# Mutations in a minibinder against dynein light chain

The target is dynein light chain from *Selaginella moellendorffii*.

Target sequence: MKLKSVDMPPAIQQHAVECAFQLLKNMDCKLNCKLIAWQLKKEFDKIHGPAWHCIVGTSFGSYVTHSVGGFIYFAVGKVSILLFRTAIEVVDKK

Starting minibinder: QELVDLGIAAPPPPHVYGVMDLEEDDEYVTFLFYDPESGRLRGLRVPRSEADEFARDNDAFDAAVEEALAQ

A model of the two together, with the target as the first chain:
């Protein structure tokens, strides 16, 4: 595993990396990047609250706006994973 | 068909996919894919009730992408 960039508490970083390892261990990542992205997003939305977004591929550069403490960019083998959170804004009318 | 531009540069030829919430409406989720003609990640809006199917079934996803791009 190679950590490329992070703004995330260590316990949450560990969750992201472990979840990615389990997904890649259990399925063919080269045919299932879309499914990996969806399952990572769902898990993080469920456990840490919405809204998380996930991009999975072999190589890409990134520039995203994210919530403080809600960004990780890492690699497992040749698979790169970008997982980041944006704020859900509750609009109070009045 | 609207393209989502996240400022992410995907080198060719990418196996790059993403899943995002781009709308305030919780009934949809957006699957990102690389469109080599535009050189960008583009998005396919998917009803959230169908997201598991499109995530698992590459042929169904590819067909939906081809249909959307033809419009």
């Amino acid at each position: 595993m190679k950590l490329k960039s992070v703004d995330m508490p260590p316990a949450i970083q560990q969750h992201a990396v472990e979840c990615a390892f389990q997904l890649l261990k259990n399925m063919d990542c080269k045919l299932n990047c879309k499914l990996i992205a969806w399952q990572l997003k769902k898990e993080f939305d469920k456990i840490h609250g919405p809204a998380w977004h996930c991009i999975v591929g072999t190589s890409f550069g990134s520039y995203v706006t994210h919530s403080v403490g809600g960004f990780i960019y890492f690699a497992v083998g040749k698979v790169s994973i970008l997982l980041f959170r944006t704020a859900i804004e509750v609009v109070d009318k009045k | 068909q609207e393209l989502v531009d996240l400022g992410i540069a995907a080198p060719p030829p990418p196996h790059v996919y993403g899943v995002m919430d781009l709308e305030e409406d919780d009934e949809y989720v957006t699957f990102l894919f690389y469109d080599p003609e535009s050189g960008r990640l583009r998005g396919l809006r998917v009803p959230r009730s169908e997201a598991d199917e499109f995530a698992r079934d590459n042929d169904a996803f590819d067909a939906a992408v081809e249909e959307a791009l033809a419009q």

All structures and mutation effects described here come from computational prediction, and none has been measured.

## The central strand and the helical contacts

The first trial combines the binder mutations G7V, P11S and Y17V, and it comes out behind the starting design in the prediction. Val7, in the first strand, only grazes the target, as Gly7 did, while Ser11 loses the proline's faint loop contacts. In the second, central strand, Val17 keeps the tyrosine's backbone hydrogen bonding to target Val56 and its packing against target Cys33 and Lys34. Such similar contacts leave the decline unexplained.

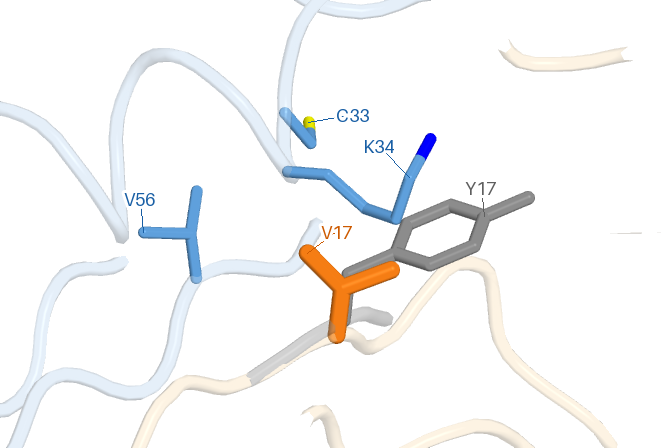
Y17V beside target Cys33, Lys34 and Val56, with the old side chain in gray, the new one in orange and target residues in blue. In every panel, a dashed line is a polar contact in that particular model; the description keeps to bonds found in a majority of the models.

N58D, in the binder's second helix, is predicted to impair binding severely. Asn58 hydrogen-bonds to target Lys34 and to the backbone of target Leu31, whereas the variant cannot be placed reliably on the target. Aspartate matches asparagine in size but has no side-chain hydrogen bond donor, so the amide probably matters more than a negative charge near the lysine.

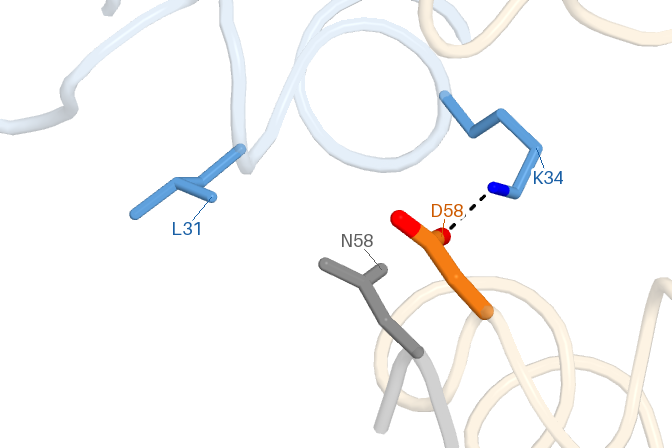
N58D with target Leu31 and Lys34.

With A9T, V19W and A55T, the design is a much poorer predicted binder, and its position on the target becomes uncertain. Ala9 had only brushed target Gly61. Val19, however, lay against target Ala37, Trp38 and Lys41 while pairing its backbone with target Cys54, and Ala55 in the first helix sat against target Leu35 and Trp38. Larger side chains may crowd these two sites, though no mutation is isolated.

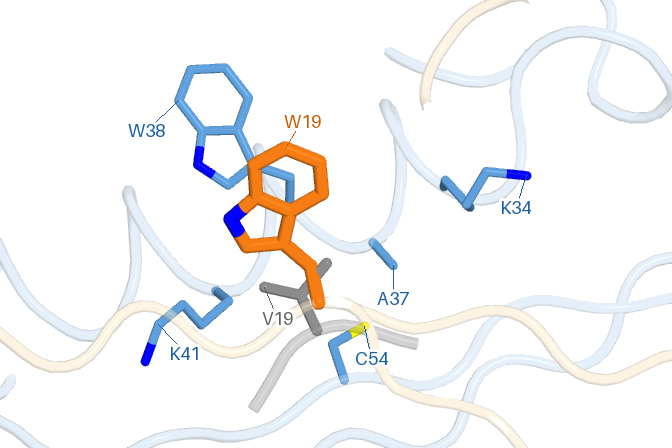
V19W with target Lys34, Ala37, Trp38, Lys41 and Cys54.

For F31L and F54L together, the predicted effect is strongly negative. Phe31, in the third strand, rested on target Lys34 and Trp38, while Phe54, in the first helix, bonded to that lysine through its backbone. No dependable complex emerges with the leucines. They could retain a backbone bond, so the loss may lie in aromatic packing, at the interface or within the binder.

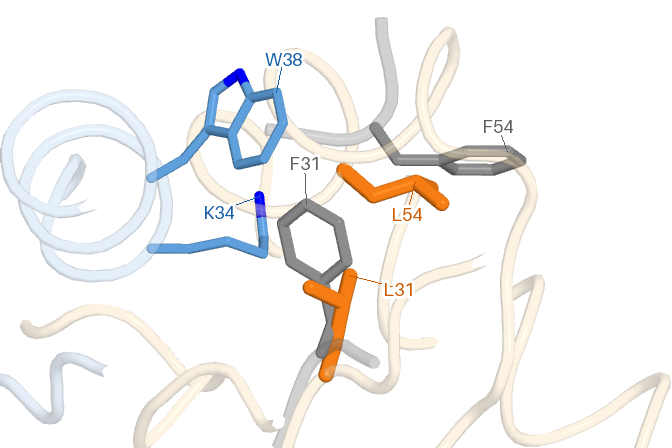
F31L and F54L near target Lys34 and Trp38, with the variant laid onto the earlier design's pose.

## The connecting loop and the flanks of the central strand

P11G is predicted to improve binding and becomes the running best. Pro11, in the loop between the first two strands, skimmed target Ser59 and Phe60, and Gly11 makes no lasting contact. Binder Phe31 and Phe54 also lose their contacts with target Lys34, so the contacts do not explain the gain. Glycine may let the loop adopt shapes that proline forbids.

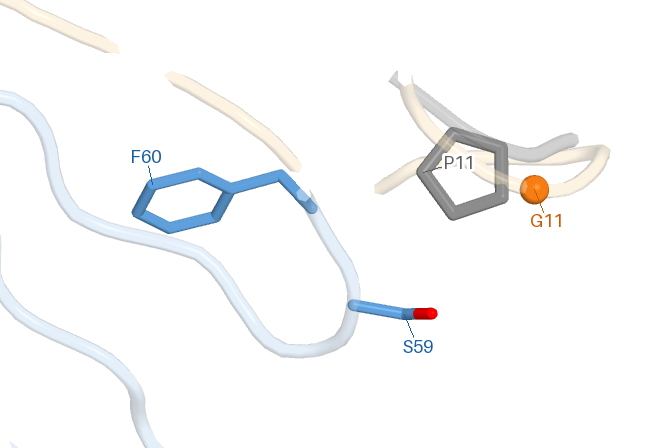
P11G near target Ser59 and Phe60.

The combination of L3Q, D21E and R48K comes out far behind the running best in the prediction. Loop position 3 has no persistent target contact with either residue. Glu21, just past the central strand, reproduces the aspartate's salt bridge to target Lys41 and backbone bond to target His53. In the first helix, Lys48 lacks the arginine's close approach to the like-charged target Lys41. None of this accounts for so large a drop.

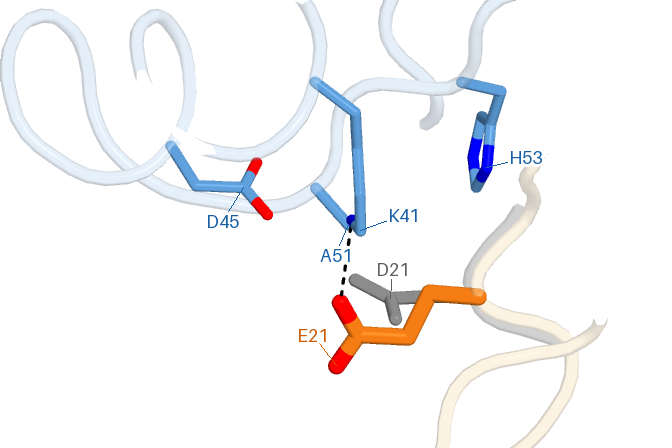
D21E with target Lys41, Asp45, Ala51 and His53.

Pairing L6M with N58F gives a much poorer predicted binder, with no well-defined placement. Leu6, in the N-terminal loop, had leaned on target Val64, and methionine is a fairly conservative replacement. Phenylalanine cannot make the side-chain hydrogen bonds of Asn58 to target Leu31 and Lys34. That fits the N58D result, although L6M may contribute.

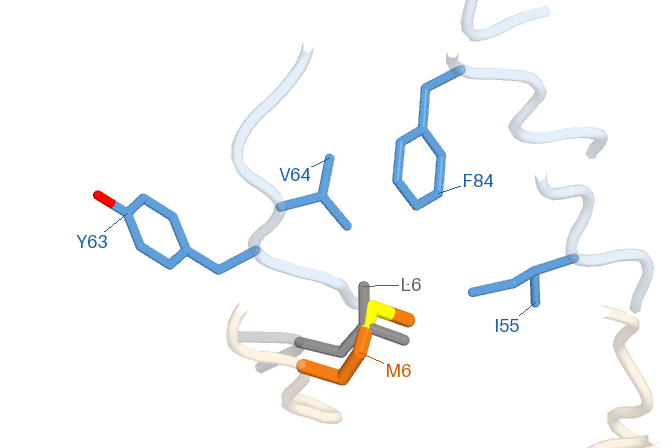
L6M with target Ile55, Tyr63, Val64 and Phe84.

Y17W, V19Y and R48F together are predicted to impair binding greatly. The model no longer settles on a complex. Tyr17 and Val19 had paired their backbones with the target strand and turned their side chains toward the target helix, so larger rings may hold the strands apart. Any benefit of removing the Arg48 charge near target Lys41 is hidden in this combination.

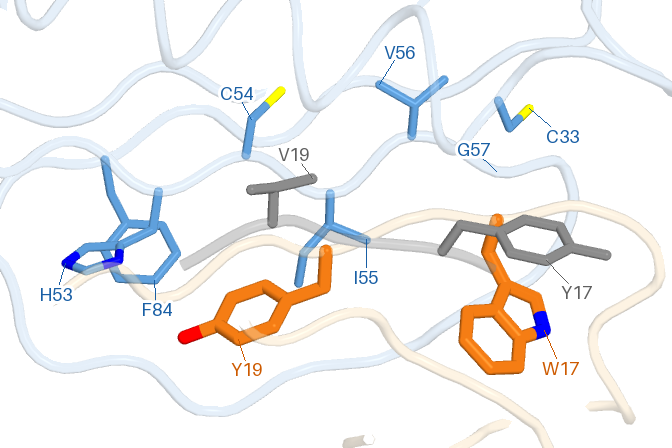
V19Y and Y17W with target Cys33, His53 through Gly57, and Phe84.

## The first helix and the N-terminal segment

The predicted effect of A55Q alone is strongly negative. Ala55 sets its methyl group against target Leu35 and Trp38, and its backbone hydrogen-bonds to target Asn32 and Lys34. The glutamine variant has no reliable binding geometry. The two helices probably approach too closely here for a longer side chain, which would also fit the earlier trial containing A55T.

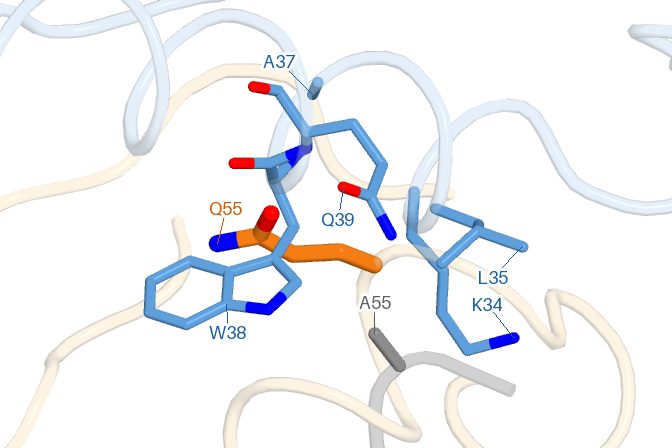
A55Q near target Lys34, Leu35, Trp38 and Gln39, with the variant laid onto the earlier design's pose.

When V4W accompanies A55Q, the design comes out far behind in the prediction. Val4, in the N-terminal loop, had rested against target Val64, but the variant's placement is again uncertain. Because A55Q is enough to cause this, the trial shows only that tryptophan does not rescue it.

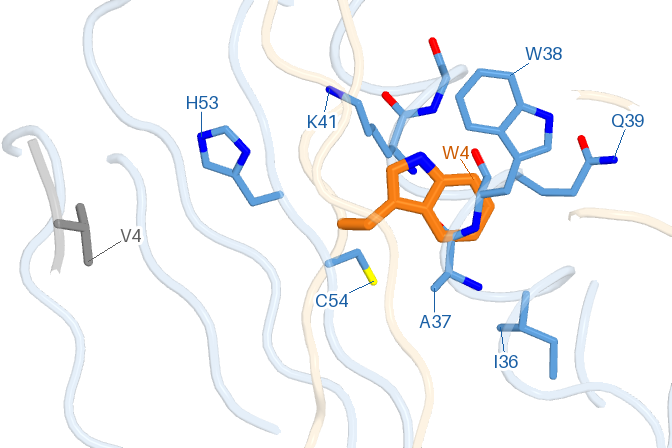
V4W with target Trp38, Lys41, Lys42, His53 and Cys54, with the variant laid onto the earlier design's pose.

G7D, A9W and P12E yield a better predicted binder, and all three join P11G in the running best. Where Ala9 only grazed the target, Trp9 forms backbone hydrogen bonding with target Gly61 and lies against it and target Ser62. Binder Ile8 also gains packing against that serine. Asp7 makes only glancing contact, and position 12 has no lasting contact before or after. Closer pairing of the first strand with the target is a plausible cause, but credit belongs to the group.

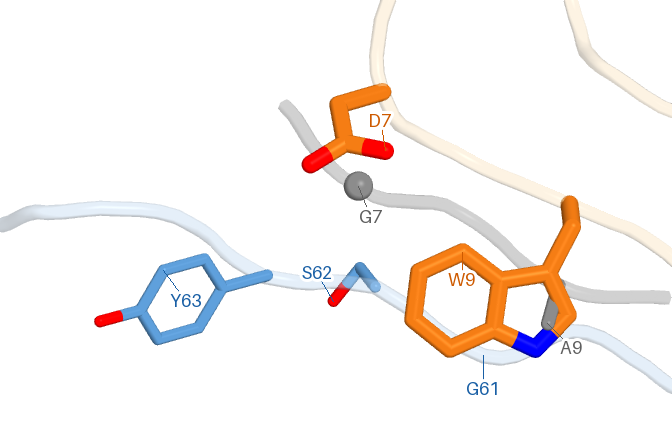
A9W and G7D with target Gly61, Ser62 and Tyr63.

## The target's sheet and the charged rim

M20T comes out behind in the prediction. Met20 reaches from the central strand to target His53 and Phe84. Thr20 stays against the histidine and hydrogen-bonds to it but no longer reaches the phenylalanine, and binder Leu32 loses contact with target Ile55. Binder Leu6 gains contact with target Phe84, and binder Asp7 pairs with target Tyr63, yet these gains apparently do not replace the methionine's fit.

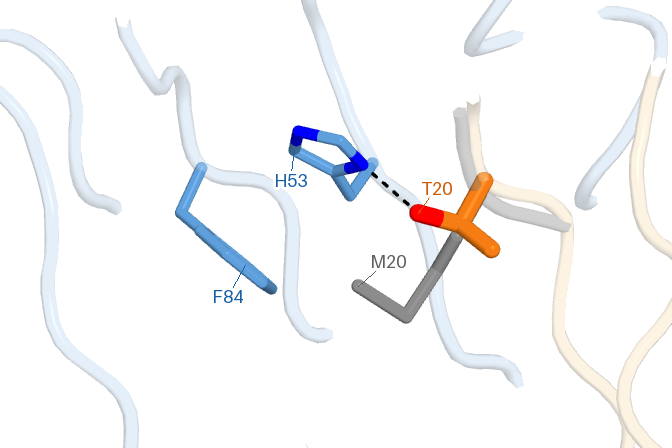
M20T with target His53 and Phe84.

The next trial, M20Y, is also predicted to impair binding. Tyr20 touches both target His53 and Phe84, as methionine does. Binder Asp7 again gains backbone pairing with target Tyr63, while binder Glu24 loses contact with target Ile88. Reach alone therefore seems insufficient, and a flexible, nonpolar chain may fit this surface better than either a rigid ring or a short polar group.

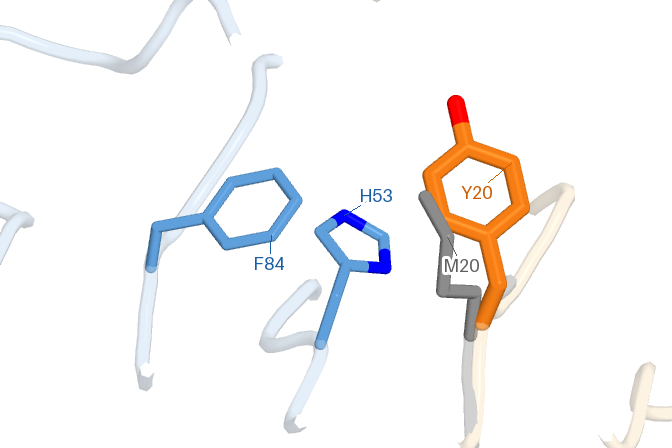
M20Y with target His53 and Phe84.

D21E with D52E leaves predicted binding essentially unchanged, and neither is kept. Glu21 preserves the salt bridge to target Lys41 and adds packing against it, while remaining near the like-charged target Asp45. In the first helix, Glu52 keeps the aspartate's hydrogen bond to target Trp38 and salt bridge to target Lys42. Both sites appear to tolerate a longer acid, suggesting that D21E alone did not cause the earlier drop with L3Q and R48K.

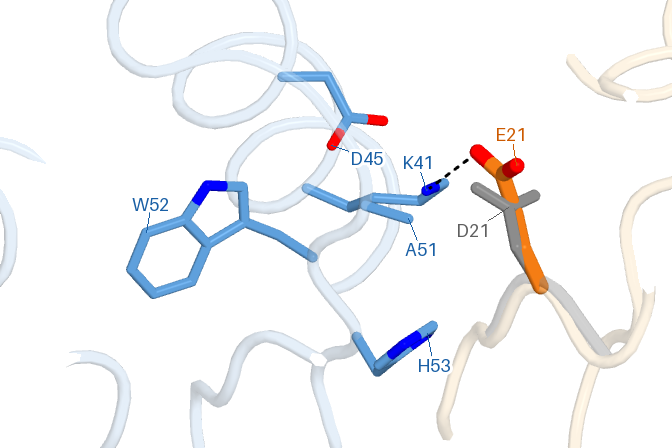
D21E with target Lys41, Asp45, Trp52 and His53.

Y17T, A51L and F61M make a much poorer predicted binder, for which no trustworthy arrangement is found. Tyr17 and Phe61, the latter in the second helix, had both pressed against target Lys34, and Ala51 in the first helix against target Trp38. Losing rings around the lysine's aliphatic chain or crowding the tryptophan could each be responsible.

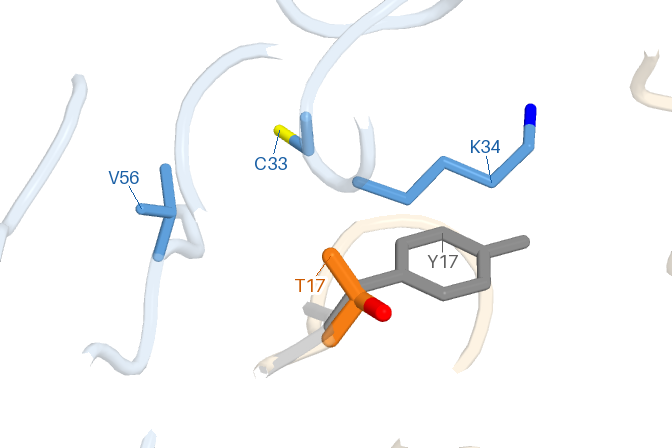
Y17T with target Cys33, Lys34 and Val56.

The predicted effect of W9Y with M20S is negative. Tyr9 retains the backbone pairing with target Gly61 but loses the tryptophan's packing against target Gly61 and Ser62. Ser20, like threonine, hydrogen-bonds to target His53 and falls short of target Phe84. Both mutations give up packing, and their shares cannot be separated.

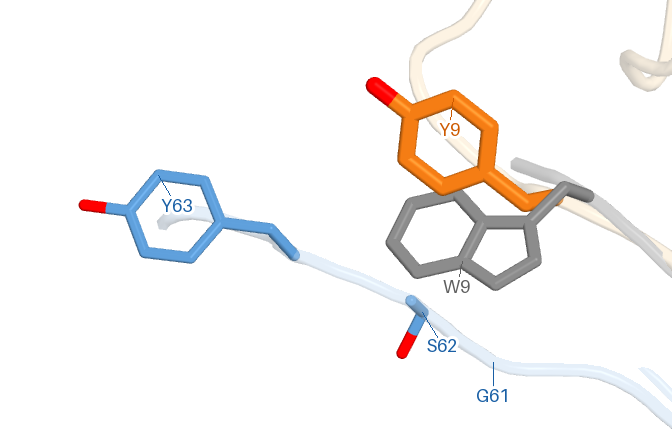
W9Y with target Gly61, Ser62 and Tyr63.

H15S comes out about level in the prediction and is not carried forward. Near the start of the central strand, Ser15 makes the same backbone hydrogen bonding to target Thr58 as His15. A main-chain interaction can survive a change of side chain, which likely explains the tolerance.

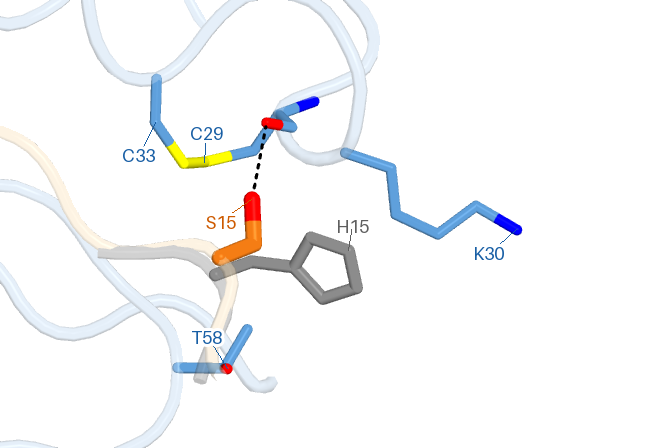
H15S with target Cys29, Lys30, Cys33 and Thr58.

L41V with R48S is predicted to improve binding, and both enter the running best. Binder Leu41, in the fourth strand, only brushed target Ile55, and neither Val41 nor Ser48 holds a target contact. Serine removes the positive charge near target Lys41, but relief of repulsion is an uncertain explanation, since the combinations containing R48K or R48F fared poorly. Elsewhere, binder Asp7 pairs with target Tyr63, and the backbones of binder Glu12 and Pro13 bond to target Ser59. Binder Val16 and Leu32 lose packing against target Gly57 and Ile55, respectively.

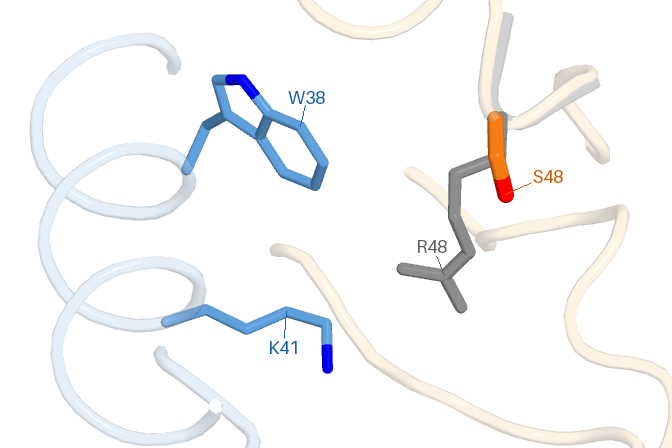
R48S with target Trp38 and Lys41.

## The complete interface

The best design overall carries G7D, A9W, P11G, P12E, L41V and R48S. It is a much better predicted binder than the starting design, and its interface is modelled with confidence.

Final sequence: QELVDLDIWAGEPPHVYGVMDLEEDDEYVTFLFYDPESGRVRGLRVPSSEADEFARDNDAFDAAVEEALAQ

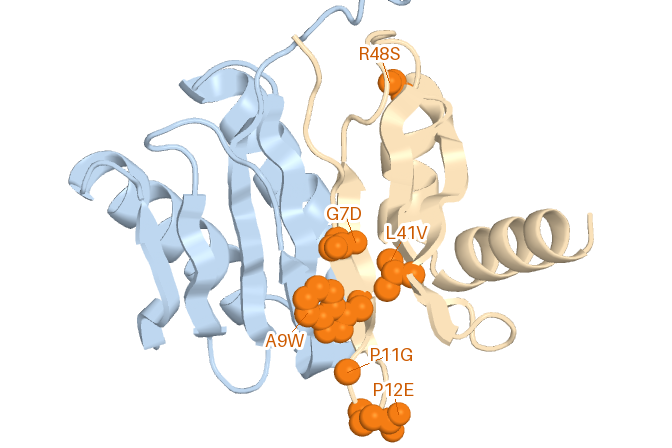
The final complex, with the target in pale blue, the binder in pale orange and the side chains that differ from the start as orange spheres.

The predictions favor a binder that pairs its backbone with the target along two stretches. Binder positions 15 to 21 follow the target from Ser59 to His53, and positions 7 and 9 pair with target Tyr63 and Gly61. Between these stretches, glycine at binder position 11 is favored over proline. The preferred design also has a broad ring at position 9, although Trp9 is never tested alone. Binder position 20 favors flexible, nonpolar methionine over threonine or tyrosine against target His53 and Phe84.

Along the target helix, the predictions favor a small alanine at binder position 55 and an asparagine amide at 58. Binder positions 21 and 52 carry acids of either length opposite target Lys41 and Lys42. Evidence from combined mutations alone supports keeping the aromatic binder residues Tyr17, Phe31, Phe54 and Phe61 around target Lys34, and compact binder Val19 and Ala51 beside target Trp38. Neutral Ser48 is likewise supported only together with Val41. The changes to avoid, on these predictions, are added bulk where the binder meets the target helix, loss of the Asn58 amide and replacement of Met20.